Client: The target is a LysM domain-containing protein from the Terrabacteria group, and the binder is a nanobody.
Target sequence: MGLAVAARGGTPSPESTVVVQPGDTLWSIAAEHYPADDVRVRVDDIEQANGLPGPVIQVGQRLRLPG
Starting nanobody, each chain numbered sequentially: QVQLQESGGGLVQPGGSLRLSCAASGSTSGVLLRGWYRQTPGNQRELVATIYSTGGIRYADSLKGRFTISRENAENTVYLQMNSLKPEDTAIYYCKYLQELNLYSVDDYWGQGTQVTVSS

The predicted pose of the binder on its target:
């Protein structure tokens, strides 16, 4: 997956990252960063992109948020 | 667990304004966001606006500037102020709450919808 920013249409989209803050859950992060999307699908995407074994995250953890 | 009731829809002329309200009853502990969506026949519901429990607000790009979402914490009510209405805004408007139940699960709650019709 390249780092280049490209137009939509099958090219890789830029990923963003966040640092987990106190009180964050995967649900709250996905809801805020993907407001038009199904939050359940996006939590699954986040788990896969970060290799997470389950829903627990830690303050200070960096999470990749796929486009 | 959460019940939502929209109000404020109706018939309005182009250029007019309407204010939609969404009152919530039941337990609102764990609500992550409150939002407005709209739907025209034959299409999927589309996002209009979202207000997060953190205070953040997002609008659909095409609607930014004409619509304003707000909430009244003491009344468990979220509002959508719609100004400069156009015939293209004609739709059923739905209120949505997203509630985190635990780390493994969320629920979506939707109102029954309120019709907004913009016609001369």
Every structure here, and every gain, loss or lack of change, is a computer estimate and not a laboratory measurement.

Client: The first mutant is Y52K/S105M. Y52, in CDR2, packs against target A31 and E32; S105, in CDR3, only grazes target W27. What happens?

Consultant: The pair is predicted to improve binding by a large margin and becomes the best design so far. K52 now forms salt bridges with target D24 and E32 and rests on G23, while M105 still only grazes W27. The pose shifts: L33 reaches target S28 and E32, but E100 loses its contacts with T25 and W27. A positive charge probably suits this acidic patch, though the swaps aren't separated.

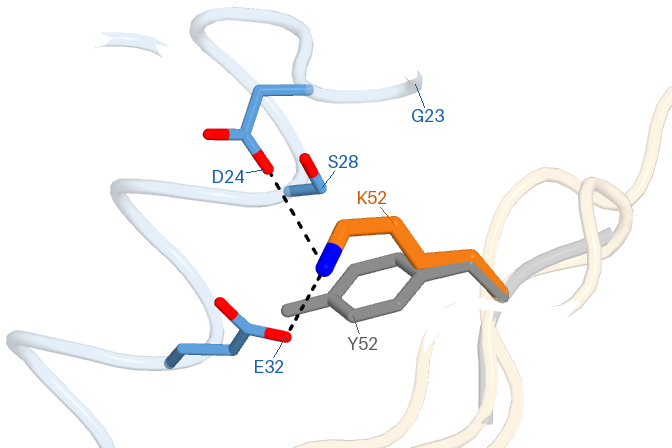
Y52K near target G23, D24, S28 and E32, with the old side chain gray, the new one orange and the target blue. Only one of the repeated predictions is pictured each time, with dashes for its possible hydrogen bonds; the text counts only contacts that most of the models share.

Client: Next, L98W/D107E, both in CDR3. L98 packs on target W27 and V39, and D107 lies near target R40. Does more bulk help?

Consultant: No, this mutant is predicted to impair binding severely, so the best design so far stands. The model settles on no reliable pose, which leaves no new contacts to read. D107E keeps its charge, so the larger tryptophan may be what fits poorly, but that is only an inference.

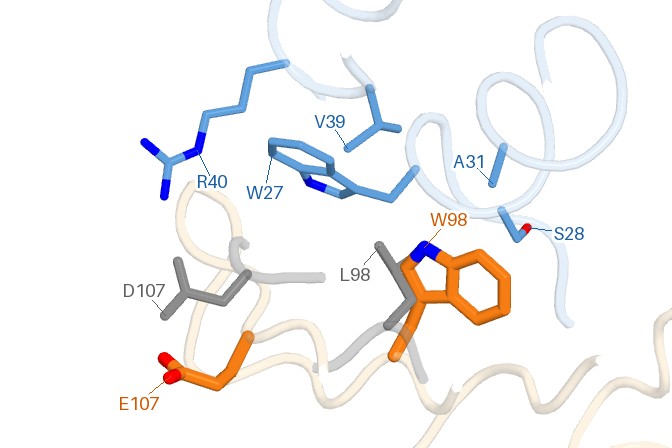
L98W and D107E, with target W27, S28, A31, V39 and R40.

Client: What about K52R/E100L? K52 holds the salt bridges to target D24 and E32, and E100 in CDR3 merely grazes target W27.

Consultant: Binding is predicted to be strongly impaired, and the design isn't carried forward. Again no dependable pose emerges. Arginine keeps the positive charge at 52 while leucine removes the negative one at 100; nothing here says which swap does the harm.

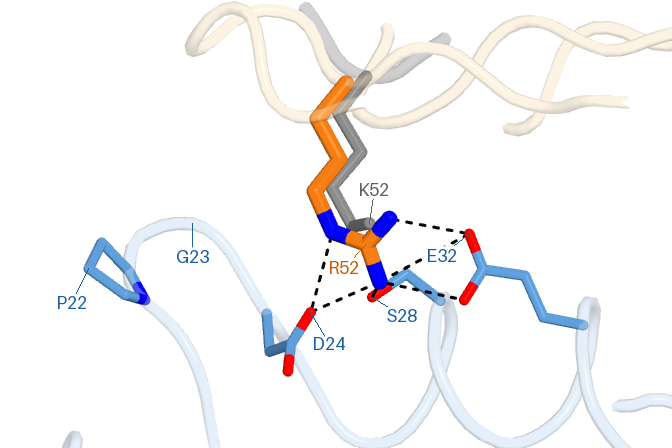
K52R, with target P22, G23, D24, S28 and E32.

Client: Then E100S/M105S, on the best design so far. Both old CDR3 residues touch target W27 only lightly.

Consultant: This one is predicted to impair binding, though less drastically. S100 still grazes W27 and S105 has no lasting contact. The losses lie elsewhere: R45's hydrogen bond to the P35 backbone, L103's backbone hydrogen bond to W27, and Y104's packing on P55. Those losses likely account for the drop; we keep the earlier design.

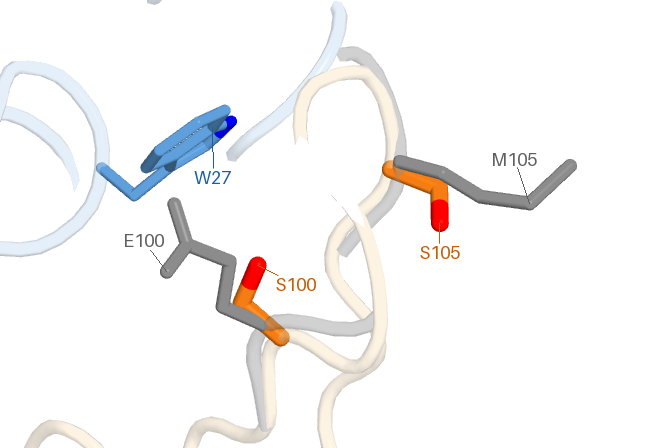
E100S and M105S beside target W27.

Client: Now L33F/R58H/Y104K. L33 in CDR1 packs on target S28 and E32, R58 in CDR2 on target E32, and Y104 in CDR3 on target P55.

Consultant: The triple swap is predicted to impair binding badly and is dropped. In a shifted pose, F33 covers target A31 and E32, H58 moves to target H33, and K104 leaves P55 for a light touch on W27. Lysine probably suits P55 less well than tyrosine's ring does, but the three effects can't be split.

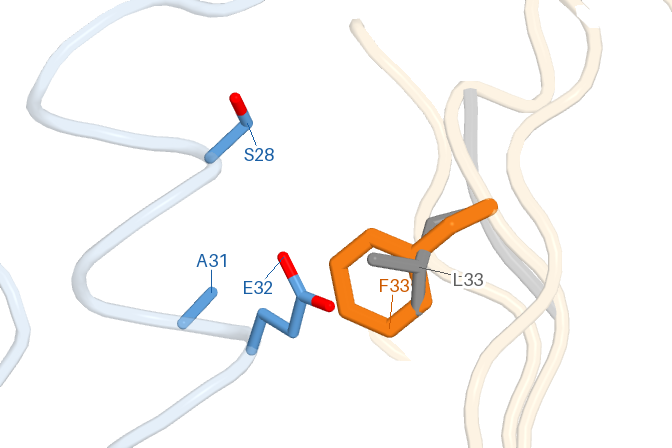
L33F, with target S28, A31 and E32.

Client: Consider K52F/M105S/D108E. K52 has its salt bridges to target D24 and E32, M105 grazes W27, and D108, also in CDR3, lies close to target V39 and R40.

Consultant: Predicted binding is essentially unchanged, so the best design so far keeps its place. F52 packs on target E32 and P35, S105 still grazes W27, and E108 loses steady contact. As the pose shifts, L33 gives up S28 and E32, while E100 regains a hydrogen bond to T25 and L47 packs on A36. The new contacts may roughly offset the lost charge pairs.

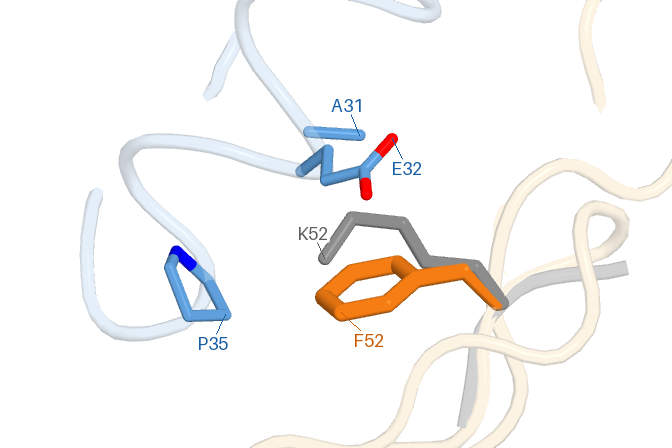
K52F, with target A31, E32 and P35.

Client: And K52L/Y104I? That changes the same salt-bridging lysine, plus the tyrosine packed on target P55.

Consultant: It is predicted to impair binding, and we don't adopt it. I104 still packs on P55, but L52 touches only E32, and in the shifted pose L33 trades S28 and E32 for A31. Leucine brings neither lysine's charge nor phenylalanine's ring, a plausible reason for the loss.

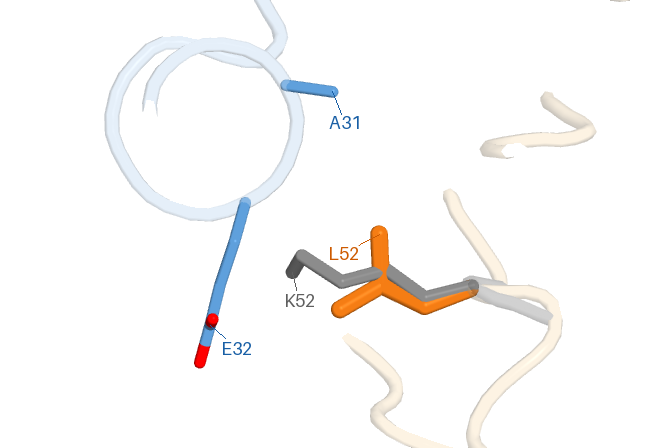
K52L, with target A31 and E32.

Client: The next mutant is K52R/L101V/M105S. K52 is as before, L101 in CDR3 has no steady target contact, and M105 grazes W27.

Consultant: A large loss of binding is predicted, so nothing carries forward. Yet R52 keeps both salt bridges, V101 remains without contact and S105 still grazes W27. The visible losses are K52's packing on G23 and D24, and L33's on E32. These contacts don't really explain so big a drop.

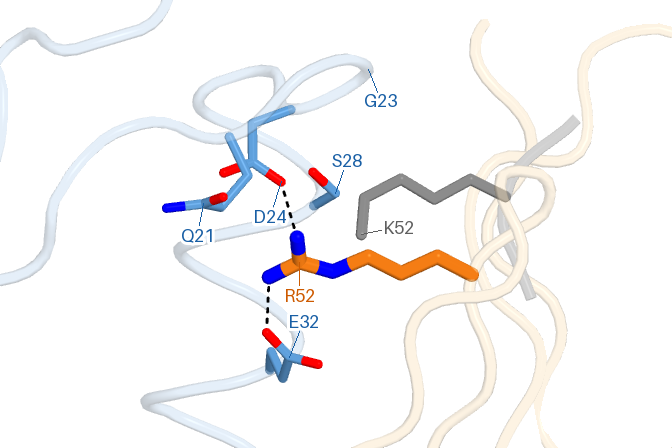
K52R, with target Q21, G23, D24, S28 and E32.

Client: Try L32N/S53N/M105S. L32 in CDR1 packs on target W27, S53 in CDR2 has no steady contact, and M105 grazes W27.

Consultant: This mutant is predicted to improve binding and becomes the best design so far. N32's side chain hydrogen-bonds to the backbone of target G23, N53 still makes no steady contact, and S105 grazes W27. E100 regains its hydrogen bond to T25 and its packing on T25 and W27. Asparagine's polarity likely helps at 32, where leucine's side chain can't hydrogen-bond, but the swaps share the credit.

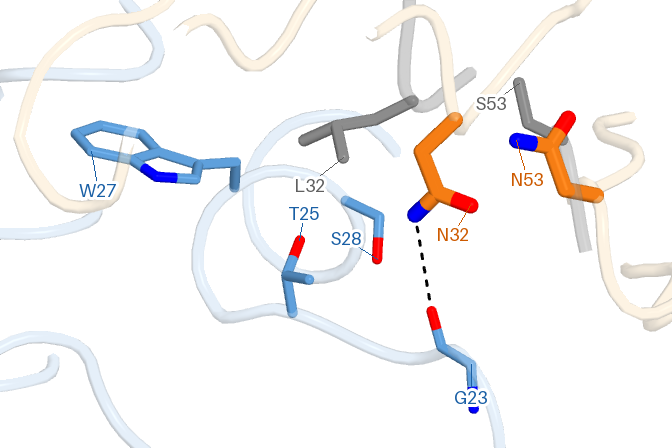
L32N and S53N, with target G23, T25, W27 and S28.

Client: From that design, K52N/R58D/E100Y. K52 pairs with target D24 and E32, R58 with E32, and E100 contacts T25 and W27.

Consultant: Binding is predicted to be heavily impaired, and the parent design stays. No trustworthy pose forms. Two positive charges disappear beside acidic target residues, and D58 would add a negative one near E32, so repulsion is a reasonable guess.

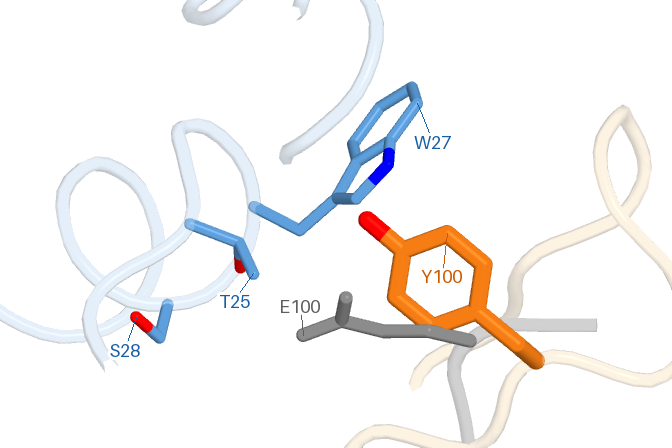
E100Y laid onto the earlier design's pose, with target T25, W27 and S28.

Client: How about N32S/T50R? N32 hydrogen-bonds to the G23 backbone, and T50 in CDR2 hydrogen-bonds to target E32 and packs on it.

Consultant: It is predicted to impair binding by a wide margin, so both old residues remain. The model finds no convincing pose. Arginine's charge could suit E32, but it is far larger than threonine and may not fit; the part played by N32S is unknown.

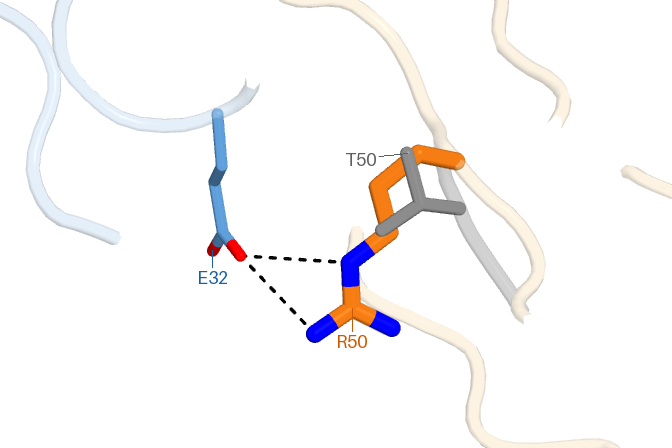
T50R beside target E32.

Client: N32L/K52F puts leucine back at 32, in place of the hydrogen bond to G23, and replaces the salt-bridging lysine.

Consultant: The double swap is predicted to impair binding, and the best design so far is kept. L32 packs on target W27 and S28, and F52 on A31, E32 and P35. The pose shifts and L33 loses S28 and E32. The added greasy contact probably doesn't repay the lost polar and charged ones.

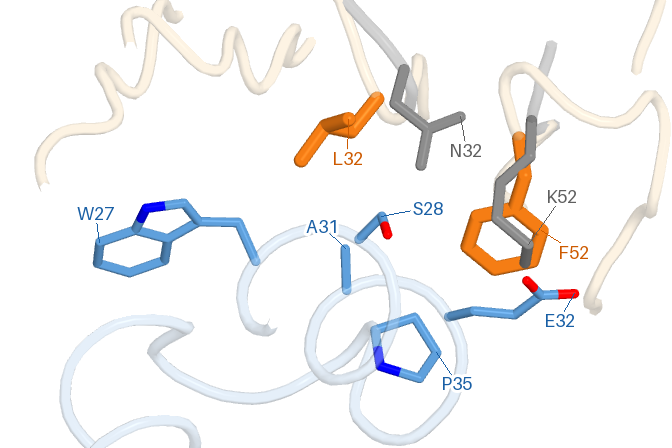
K52F and N32L, with target W27, S28, A31, E32 and P35.

Client: In CDR3, K96E/N102R/V106P. K96 grazes target A31 and V39, N102 grazes W27, and V106 packs on W27 and R40.

Consultant: Binding is predicted to be greatly impaired; the design is set aside. With no reliable pose, there are no contacts to compare. Two changes of charge and a proline arrive together, so the cause can't be assigned.

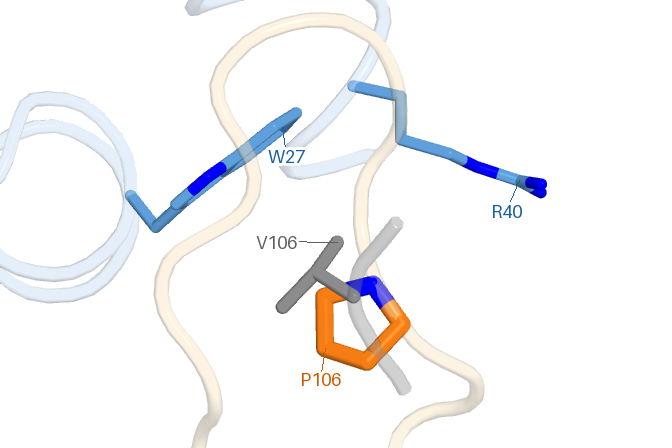
V106P laid onto the earlier design's pose, with target W27 and R40.

Client: T54V/E100Y next. T54 in CDR2 brushes target P22 and G23; E100 hydrogen-bonds to T25 and packs on T25 and W27.

Consultant: Despite a similar-looking interface, it is predicted to impair binding strongly and isn't kept. V54 packs on G23, and Y100 retains E100's listed contacts. These don't explain the result; the lost negative charge may matter.

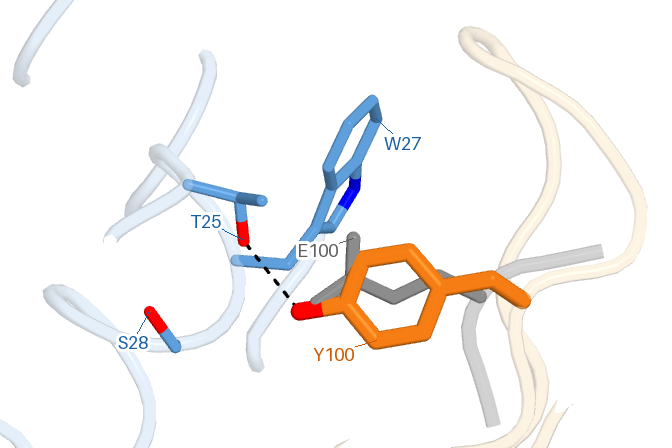
E100Y, with target T25, W27 and S28.

Client: What does R58Q/L98Q do? R58 has its salt bridge to target E32, and L98 packs on W27.

Consultant: A steep loss of binding is predicted, leaving the best design so far in place. Q58 moves to target H33, and Q98's side chain hydrogen-bonds to the backbones of S28 and E32. The pose shifts, costing N32 its bond to G23. Neutral glutamine can't replace R58's salt bridge, a likely part of the problem.

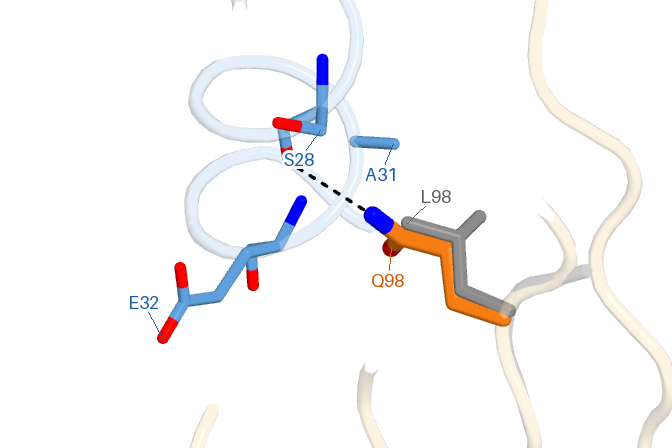
L98Q, with target S28, A31 and E32.

Client: Now K52P/T54I/D108M. K52 pairs with target D24 and E32, T54 brushes P22 and G23, and D108 grazes V39.

Consultant: This is predicted to impair binding substantially, so it goes no further. I54 packs on G23 and M108 on V39, but P52 has no steady contact, and the hydrogen bonds from N32 to G23 and R45 to P35 vanish. Proline has no charge to offer D24 and E32, which probably hurts.

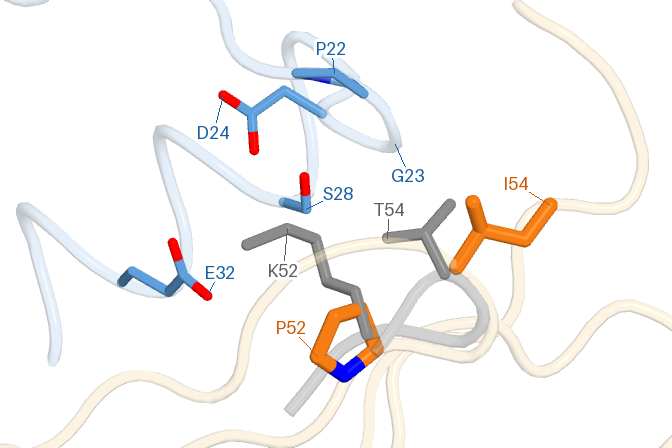
K52P and T54I, with target P22, G23, D24, S28 and E32.

Client: And L98W/E100L/Y104W, where L98 packs on target W27, E100 contacts T25 and W27, and Y104 packs on P55?

Consultant: Binding is predicted to be severely impaired, and the swaps are rejected. W98 packs on W27 and A31, L100 keeps W27 but loses T25, and W104 leaves P55 to graze R40. The pose shifts and N32 loses G23. Leucine's side chain can't hydrogen-bond to T25, one likely cost among several.

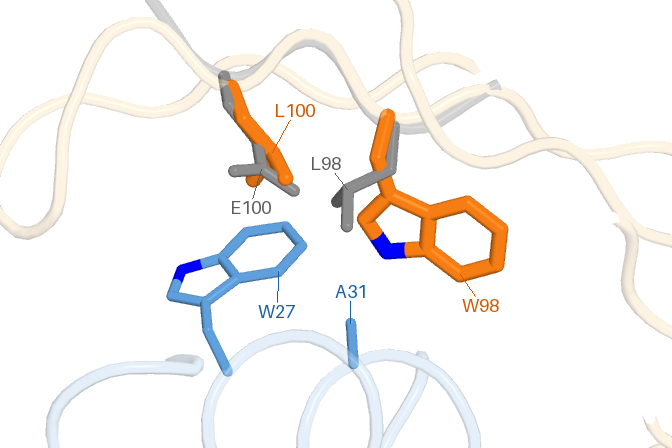
L98W and E100L, with target W27 and A31.

Client: Which design finishes best?

Consultant: The L32N/S53N/M105S mutant. Against the start it carries L32N, Y52K and S53N, with S105 restored, and its predicted binding is far better.
Final nanobody: QVQLQESGGGLVQPGGSLRLSCAASGSTSGVNLRGWYRQTPGNQRELVATIKNTGGIRYADSLKGRFTISRENAENTVYLQMNSLKPEDTAIYYCKYLQELNLYSVDDYWGQGTQVTVSS

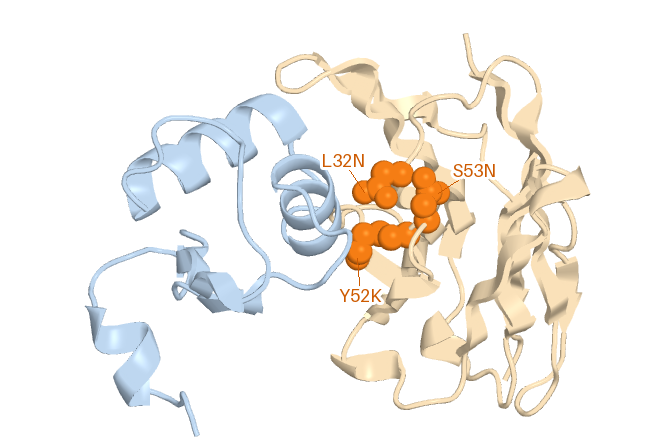
The whole final complex, target pale blue and nanobody pale orange, with side chains that differ from the start as orange spheres.

Client: So what does this target want from a binder?

Consultant: The predictions favor positive charge in CDR2 facing target D24 and E32. K52 is the best choice seen; phenylalanine once holds level, while leucine, arginine, asparagine and proline all appear in weaker mutants. Arginine's losses show that charge alone isn't enough. R58 also seems worth keeping for E32, and T50 is best left small and polar, on the evidence of one mixed mutant.

At 32, asparagine reaching the G23 backbone looks better than leucine. In CDR3, the predictions favor a medium-sized greasy residue at 98 against W27, E100 near T25 and W27, and Y104 against P55. Every mutant that changes E100 or L98 does worse, though always alongside other swaps. Avoid tryptophan or glutamine at 98, loss of charge at 100, and acidic residues facing E32. Position 105 tolerates serine, and extra contacts alone don't promise stronger predicted binding.